Side-chain replacements in a nanobody against a Haladaptatus DUF5666 protein

The target was a DUF5666 domain-containing protein from Haladaptatus. Its binding site comprised arginine-rich strands, an aromatic patch and the neighbouring loops. All structures and outcomes described here came from prediction, not measurement, and may not reflect real binding.

Target sequence: MTLVQTLGDVELGERIRMTVDGDSTIEGEATPVDYDPEERLRVEIDGEEDSRVRRDVRADRKNGDWTTPKVRRYTPNQGDWAVRGVVTDVRIEER

Starting nanobody sequence: QVQLQESGGGLVQAGGSLRLSCAASGNIYSLYYMGWYRQAPGKEREFVAAIFRDGVTDYADSVKGRFTISRDNAKNTVYLQMNSLKPEDTAVYYCASGGLDYWGQGTQVTVSS

Residues were numbered sequentially along each chain, without an antibody numbering scheme. All replacements were in the binder, and each variant was compared with the parent, the best design up to that point.

With Tyr29→Leu and Tyr33→Met in CDR1, Phe52→Trp in CDR2 and Gly98→Asp in CDR3, the binder was predicted to grip the target less well. Leu29 lost the contact with target Pro32, and Met33 only grazed target Tyr74 and Trp81, where tyrosine had packed. Trp52 no longer reached target Trp81, and Asp98 lacked glycine's backbone hydrogen bond to target Arg42. The starting design remained the parent.

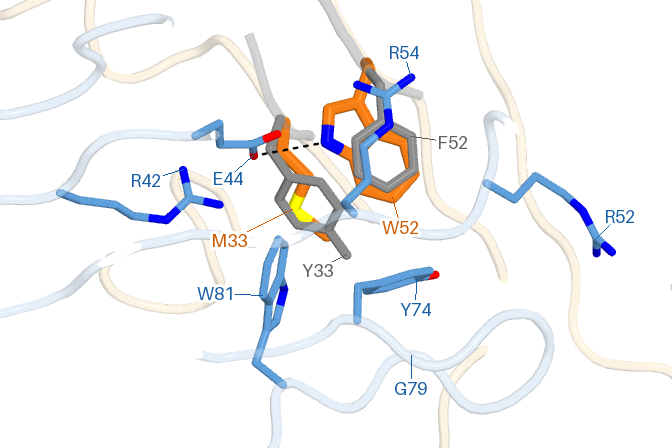
Phe52→Trp and Tyr33→Met near target Arg54, Tyr74 and Trp81, with old side chains gray, new ones orange and target residues blue. The close-ups each come from a single predicted structure, whose polar contacts are dashed; only those that persist from model to model count as bonds in the text.

Following Asp58→Tyr in CDR2 and Asp101→Glu in CDR3, the modelled complex was far less stable, and no reliable binding position emerged. In the parent, Asp58 formed a salt bridge with target Arg52 and hydrogen bonds to target Tyr74 and the Asn77 backbone, while Asp101 paired with target Arg58. Tyrosine removed one charge and glutamate lengthened the other side chain, so either could have been responsible.

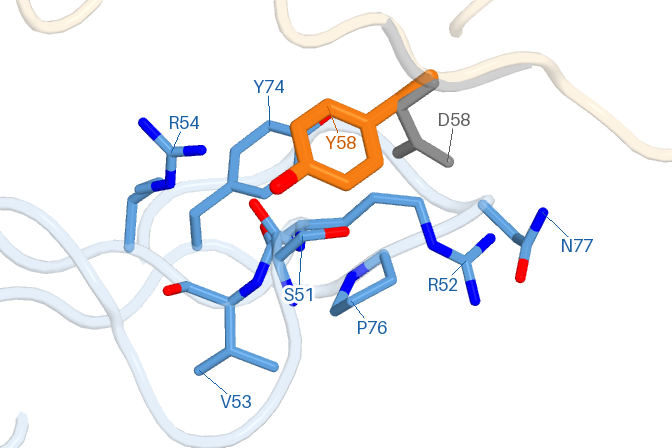
Asp58→Tyr, overlaid on the parent's pose, near target Arg52, Tyr74 and Asn77.

For the variant carrying Tyr29→Trp, Tyr33→Asp, Asp54→Glu and Leu100→Asn, predicted affinity increased. Asp33 exchanged packing on target Tyr74 and Trp81 for a salt bridge with target Arg42, plausibly a good trade on this arginine-rich face. Trp29 lay against target Val33 instead of Pro32, and Glu54 in CDR2 preserved the salt bridge to target Arg54. In CDR3, Asn100 hydrogen-bonded to the backbone of target Gly79, whereas leucine had rested on Trp81. This variant became the parent.

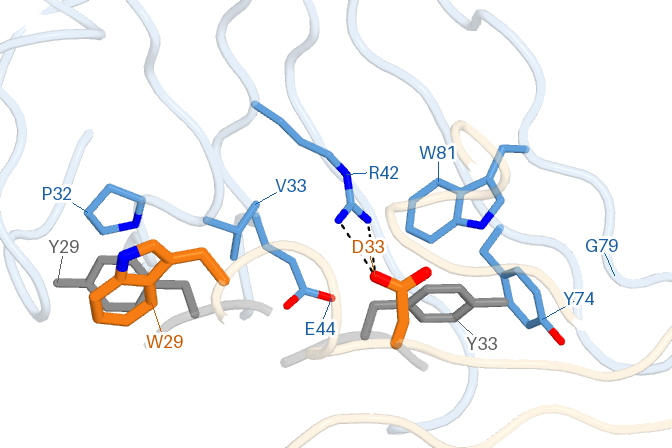
Tyr33→Asp and Tyr29→Trp near target Pro32, Val33, Arg42 and Tyr74.

Val56→Tyr in CDR2, with Gly99→Trp and Asp101→Thr in CDR3, produced much looser predicted binding. Tyr56 touched target Ser51 and Arg52, as valine had. Trp99 lay against target Arg42 and Trp81 but lost the backbone hydrogen bond to Arg72, and neutral Thr101 gave up the salt bridge to target Arg58. Binder Asp58 also lost its salt bridge. The added aromatic bulk apparently could not make up for these polar contacts.

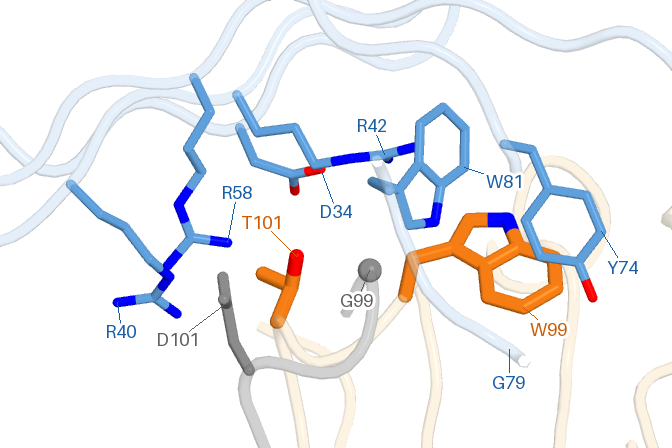
Gly99→Trp and Asp101→Thr near target Arg42, Arg58 and Trp81.

With Ser30→Ala in CDR1 and Asp58→Met, the binder was predicted to rank far below the parent. Position 30 made only marginal contact in either form. Met58 fitted against target Arg52, Pro76 and Asn77 but formed neither the aspartate's salt bridge nor its hydrogen bonds, the likelier cause of the decline. Binder Asp33 also switched from target Arg42 to Arg54.

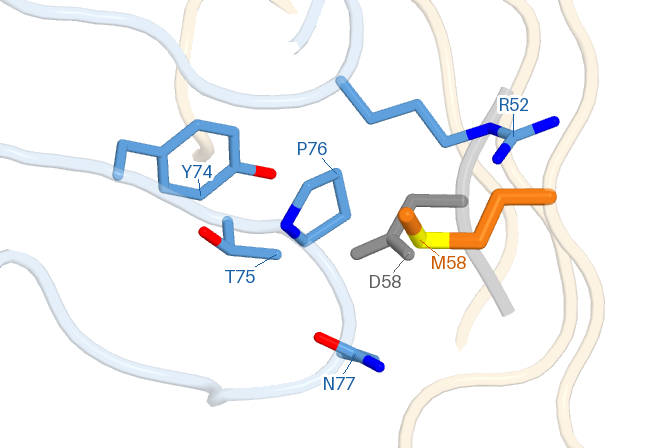
Asp58→Met near target Arg52, Tyr74, Pro76 and Asn77.

Given Ala50→Ile and Tyr59→Trp in CDR2, plus Gly98→Asp and Gly99→Leu, the binder ended up with much worse predicted binding. Ile50 made fuller contact with target Tyr74, and Trp59 retained the backbone hydrogen bond to target Asn77. Asp98 gained a salt bridge with target Arg42 but sat near the like charge of target Asp34. Leu99 traded the bond to target Arg72 for contact with Trp81. The two glycines may have allowed a close backbone approach that larger residues hindered.

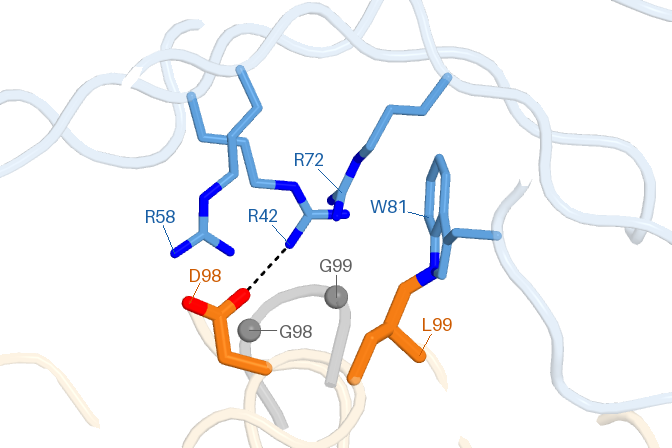
Gly99→Leu and Gly98→Asp near target Arg42, Arg72 and Trp81.

With Ala50→Ile, Arg53→Tyr and Gly98→Glu, the predicted grip was far weaker, and the binder could not be placed with confidence. In the parent's CDR2, Arg53 hydrogen-bonded to target Thr31 and paired with Glu44, interactions that the replacement put at risk. The other two changes added bulk where small residues skirted target Tyr74, Arg42 and Arg72. Their separate effects could not be resolved.

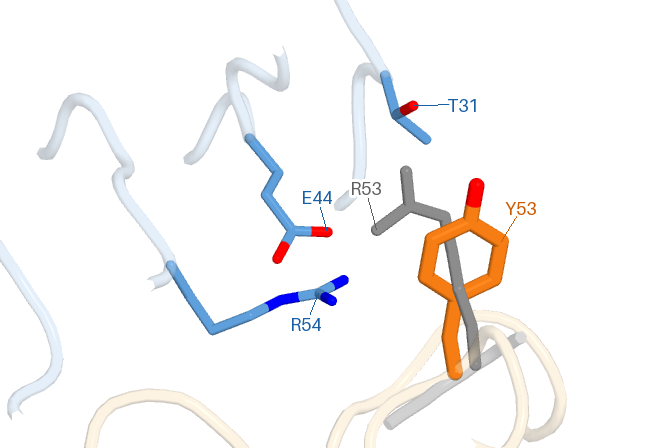
Arg53→Tyr, overlaid on the parent's pose, near target Thr31, Glu44 and Arg54.

Following Asp33→Met and Asn100→Ile, the complex was predicted to be less stable. Met33 leaned on target Tyr74 instead of pairing with Arg42, and Ile100 could not reproduce the hydrogen bond to target Gly79. Binder Gly99 also lost its bond to target Arg72. Hydrophobic side chains seemed poor substitutes for this polar pair.

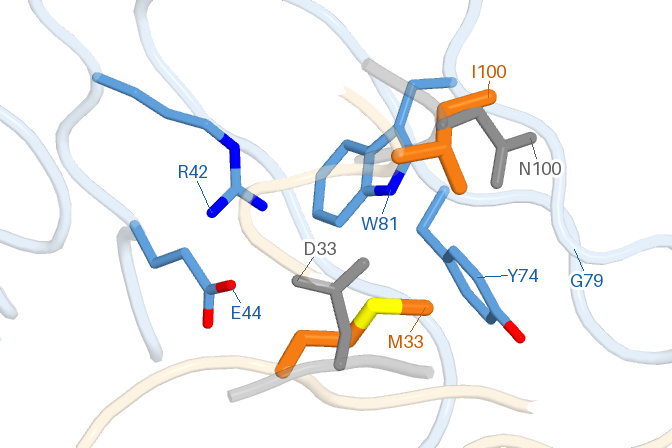
Asp33→Met and Asn100→Ile near target Arg42, Tyr74 and Gly79.

For the variant with Asp33→Tyr and the CDR2 replacement Thr57→Ser, predicted affinity decreased. Tyr33 recovered its original packing on target Tyr74 and Trp81 at the cost of the Arg42 salt bridge, and binder Arg53 lost its links to target Thr31 and Glu44. Position 57 stayed at the fringe of target Arg52, which pointed to position 33 as the likelier cause.

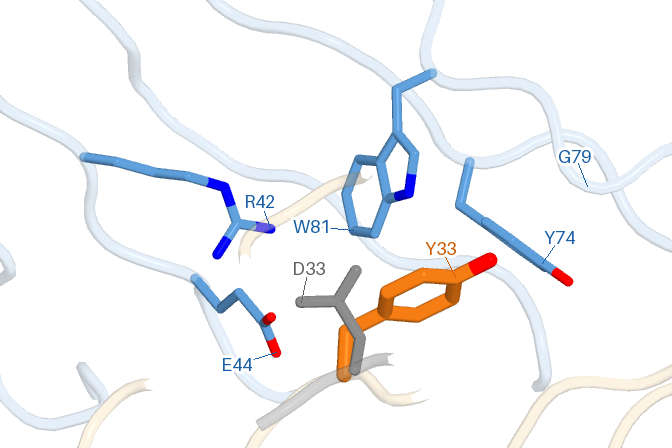
Asp33→Tyr near target Arg42, Tyr74 and Trp81.

Phe52→Leu together with Tyr102→Gln in CDR3 gave looser binding in the model. Leu52 retained the contacts with target Arg54 and Tyr74 and added Arg52, but neighbouring binder Glu54 lost its salt bridge. Gln102 made no lasting contact, whereas tyrosine had hydrogen-bonded to target Arg40. Aromatic rings may have suited both positions because they lie well against arginine.

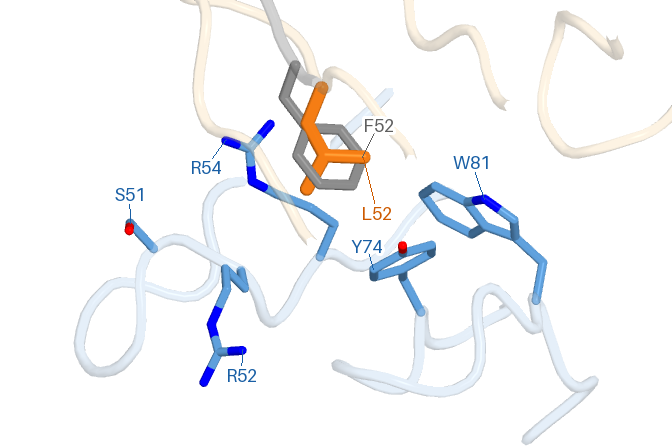
Phe52→Leu near target Arg52, Arg54 and Tyr74.

With Asp58→Gly and Asn100→Gln, the binder's predicted rank fell far below the parent's. Gln100 preserved the hydrogen bond to target Gly79, but Gly58 retained only a glancing contact with target Pro76. Binder Asp33 again moved from target Arg42 to Arg54, suggesting that the Asp58 network helped hold the wider interface in place.

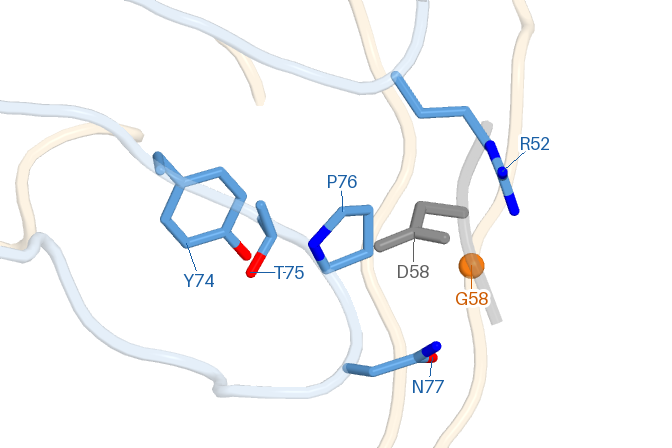
Asp58→Gly near target Arg52, Tyr74, Pro76 and Asn77.

After Trp29→Leu, Ala50→Met and Asp58→Ile, the binder was expected to bind far worse, and its placement was uncertain. The changes removed the ring lying against target Val33, enlarged a residue beside target Tyr74 and eliminated the carboxylate facing target Arg52. The result agreed with those for the other uncharged residues at position 58, without isolating that position.

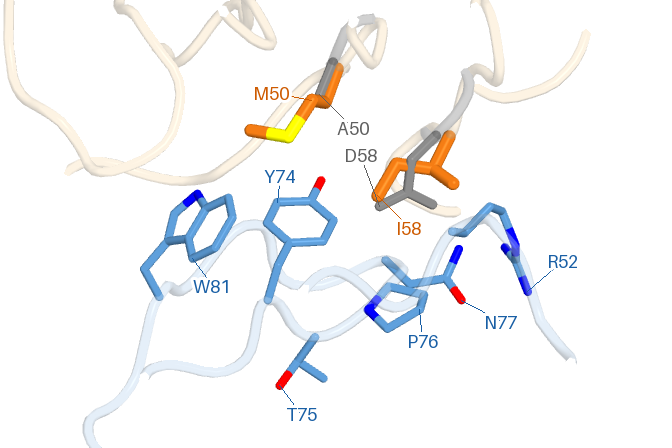
Asp58→Ile and Ala50→Met, overlaid on the parent's pose, near target Arg52, Tyr74 and Asn77.

With Trp29→Phe and Asp33→Tyr, the binder held the target less well in the prediction. The smaller Phe29 lost contact with target Val33, and Tyr33 again exchanged the salt bridge to target Arg42 for aromatic packing. This second reversion, with a different accompanying replacement, strengthened the case for aspartate at position 33.

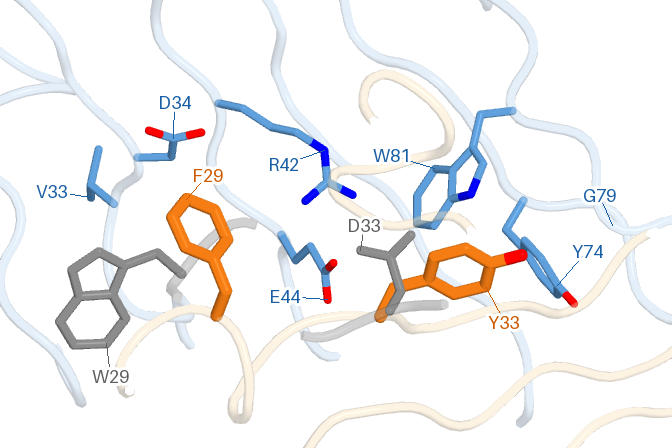
Asp33→Tyr and Trp29→Phe near target Val33, Arg42, Tyr74 and Trp81.

Following Val56→Ile and Thr57→Gly, the modelled complex was about equally stable. Ile56 touched target Ser51 and Arg52 more lightly than valine, and position 57 remained peripheral. This edge of CDR2 appeared to tolerate modest changes, and the parent was retained.

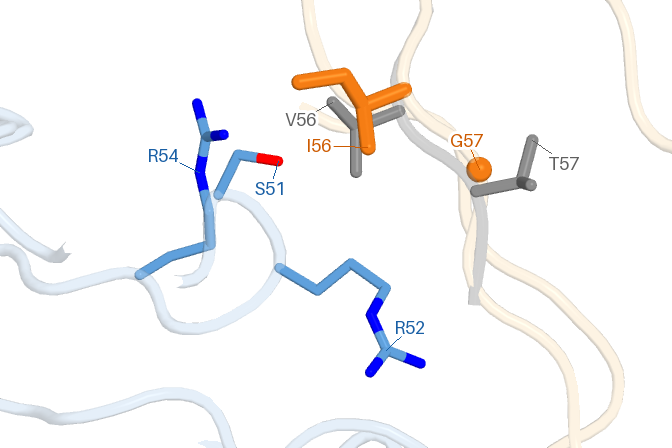
Val56→Ile and Thr57→Gly near target Ser51 and Arg52.

For the variant combining Trp29→Tyr and Tyr32→Pro in CDR1 with Arg53→Trp, predicted affinity increased. Trp53 gave up arginine's polar contacts, including the salt bridge to target Glu44, but covered target Leu12, Thr31 and Pro32 and removed a positive charge beside target Arg54. The binder's Tyr29 moved from target Val33 to Asp34, Tyr35 and Asp36, and its Pro32 met target Thr31. Binder Asn27 and Ser30 gained hydrogen bonds. Both a broad ring on this largely nonpolar patch and a repositioned CDR1 may have contributed, and the variant became the parent.

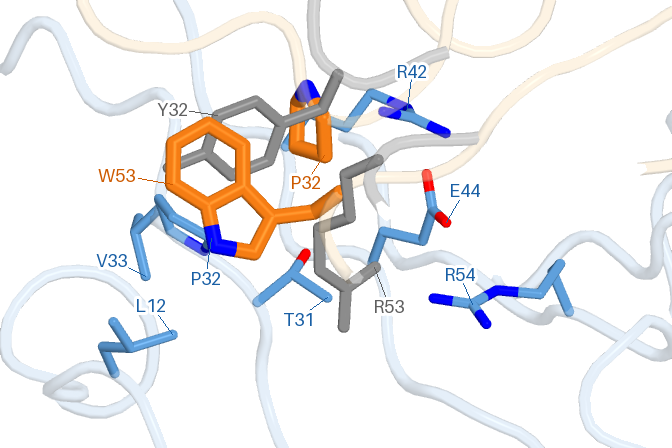
Arg53→Trp and Tyr32→Pro near target Leu12, Thr31, Pro32 and Arg54.

Tyr59→Arg and Tyr102→Asp produced much looser predicted binding. Arg59 kept the backbone bond to target Asn77, and Asp102 converted a hydrogen bond with target Arg40 into a salt bridge, so the local contacts did not explain the size of the decline. Several CDR1 contacts were lost, and Arg59 added positive charge near an already basic surface.

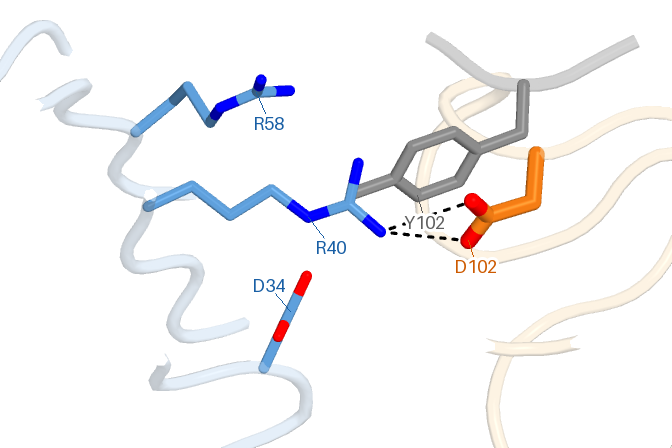
Tyr102→Asp near target Asp34, Arg40 and Arg58.

With Ile28→Leu in CDR1, Asp58→Glu and Asn100→Ser, the binder was predicted to rank below the parent. Position 28 remained marginal. Glu58 kept the hydrogen bonds to target Tyr74 and Asn77 but missed the Arg52 salt bridge, and the shorter Ser100 lost the bond to target Gly79. The decline was milder than with uncharged residues at position 58, suggesting that the carboxylate mattered and that aspartate positioned it best.

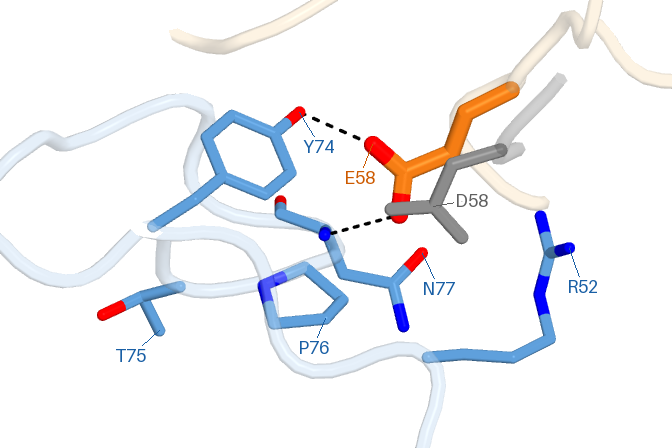
Asp58→Glu near target Arg52, Tyr74 and Asn77.

As for Ile28→Ser and Leu31→Ile in CDR1, the binder ended up with better predicted binding. Ile28 had only brushed target Arg40, and neither new residue made a persistent contact, so any effect was probably indirect. Binder Asp101 gained a salt bridge with target Arg40 and Gly98 regained its backbone bond to target Arg42, while binder Asn27 lost its hydrogen bonds. Both replacements were carried forward.

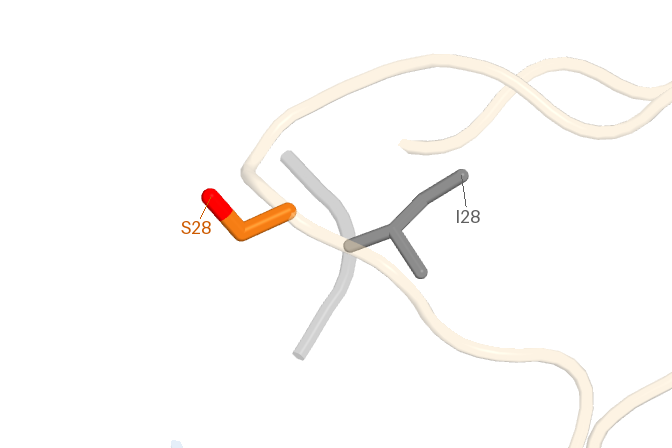
Ile28→Ser, with the earlier binder overlaid on the new pose and no target residue close enough to be drawn.

This variant was the best overall, with a confidently modelled interface and far better predicted binding than the starting nanobody. It differed from the start by Ile28→Ser, Leu31→Ile, Tyr32→Pro, Tyr33→Asp, Arg53→Trp, Asp54→Glu and Leu100→Asn.

Final nanobody sequence: QVQLQESGGGLVQAGGSLRLSCAASGNSYSIPDMGWYRQAPGKEREFVAAIFWEGVTDYADSVKGRFTISRDNAKNTVYLQMNSLKPEDTAVYYCASGGNDYWGQGTQVTVSS

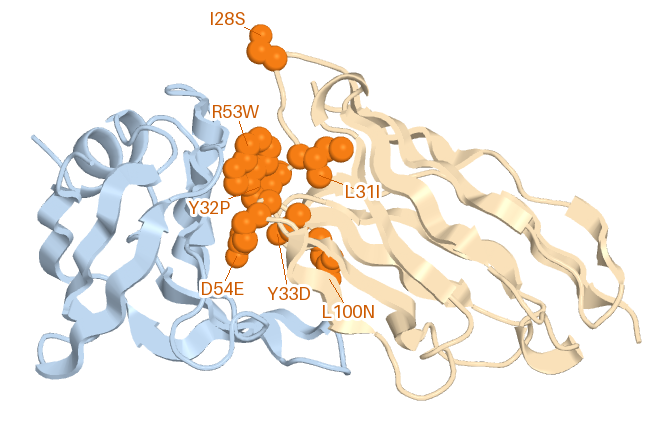
The final complex, with the target pale blue, the binder pale orange and side chains that differ from the start as orange spheres.

Overall, the predictions favored acidic binder side chains facing the target's arginines: Asp58 at Arg52, Asp33 at Arg42, Glu54 at Arg54, and Asp101 at Arg40 and Arg58. Evidence was strongest for Asp58, which also bonded to target Tyr74 and Asn77. Aromatic binder residues supplied much of the rest, with Trp53 on the target's Leu12, Thr31 and Pro32 patch, Phe52 against Arg54 and Tyr74, and Tyr102 at Asp34 and Arg40. Framework Tyr37 and Phe47 held the target's Asn77–Gly79 loop. Glycine was favored at binder positions 98 and 99, whose backbones bonded to target Arg42 and Arg72, and asparagine at position 100.

The predictions disfavored uncharged residues at binder position 58, methionine or tyrosine at 33, added bulk at 50, 98 or 99, and loss of Tyr59 or Tyr102. Extra acid was not a general solution, since variants carrying it at 98 or 102 fared worse even when a salt bridge formed. Because every variant combined replacements, these preferences remained inferences from recurring patterns.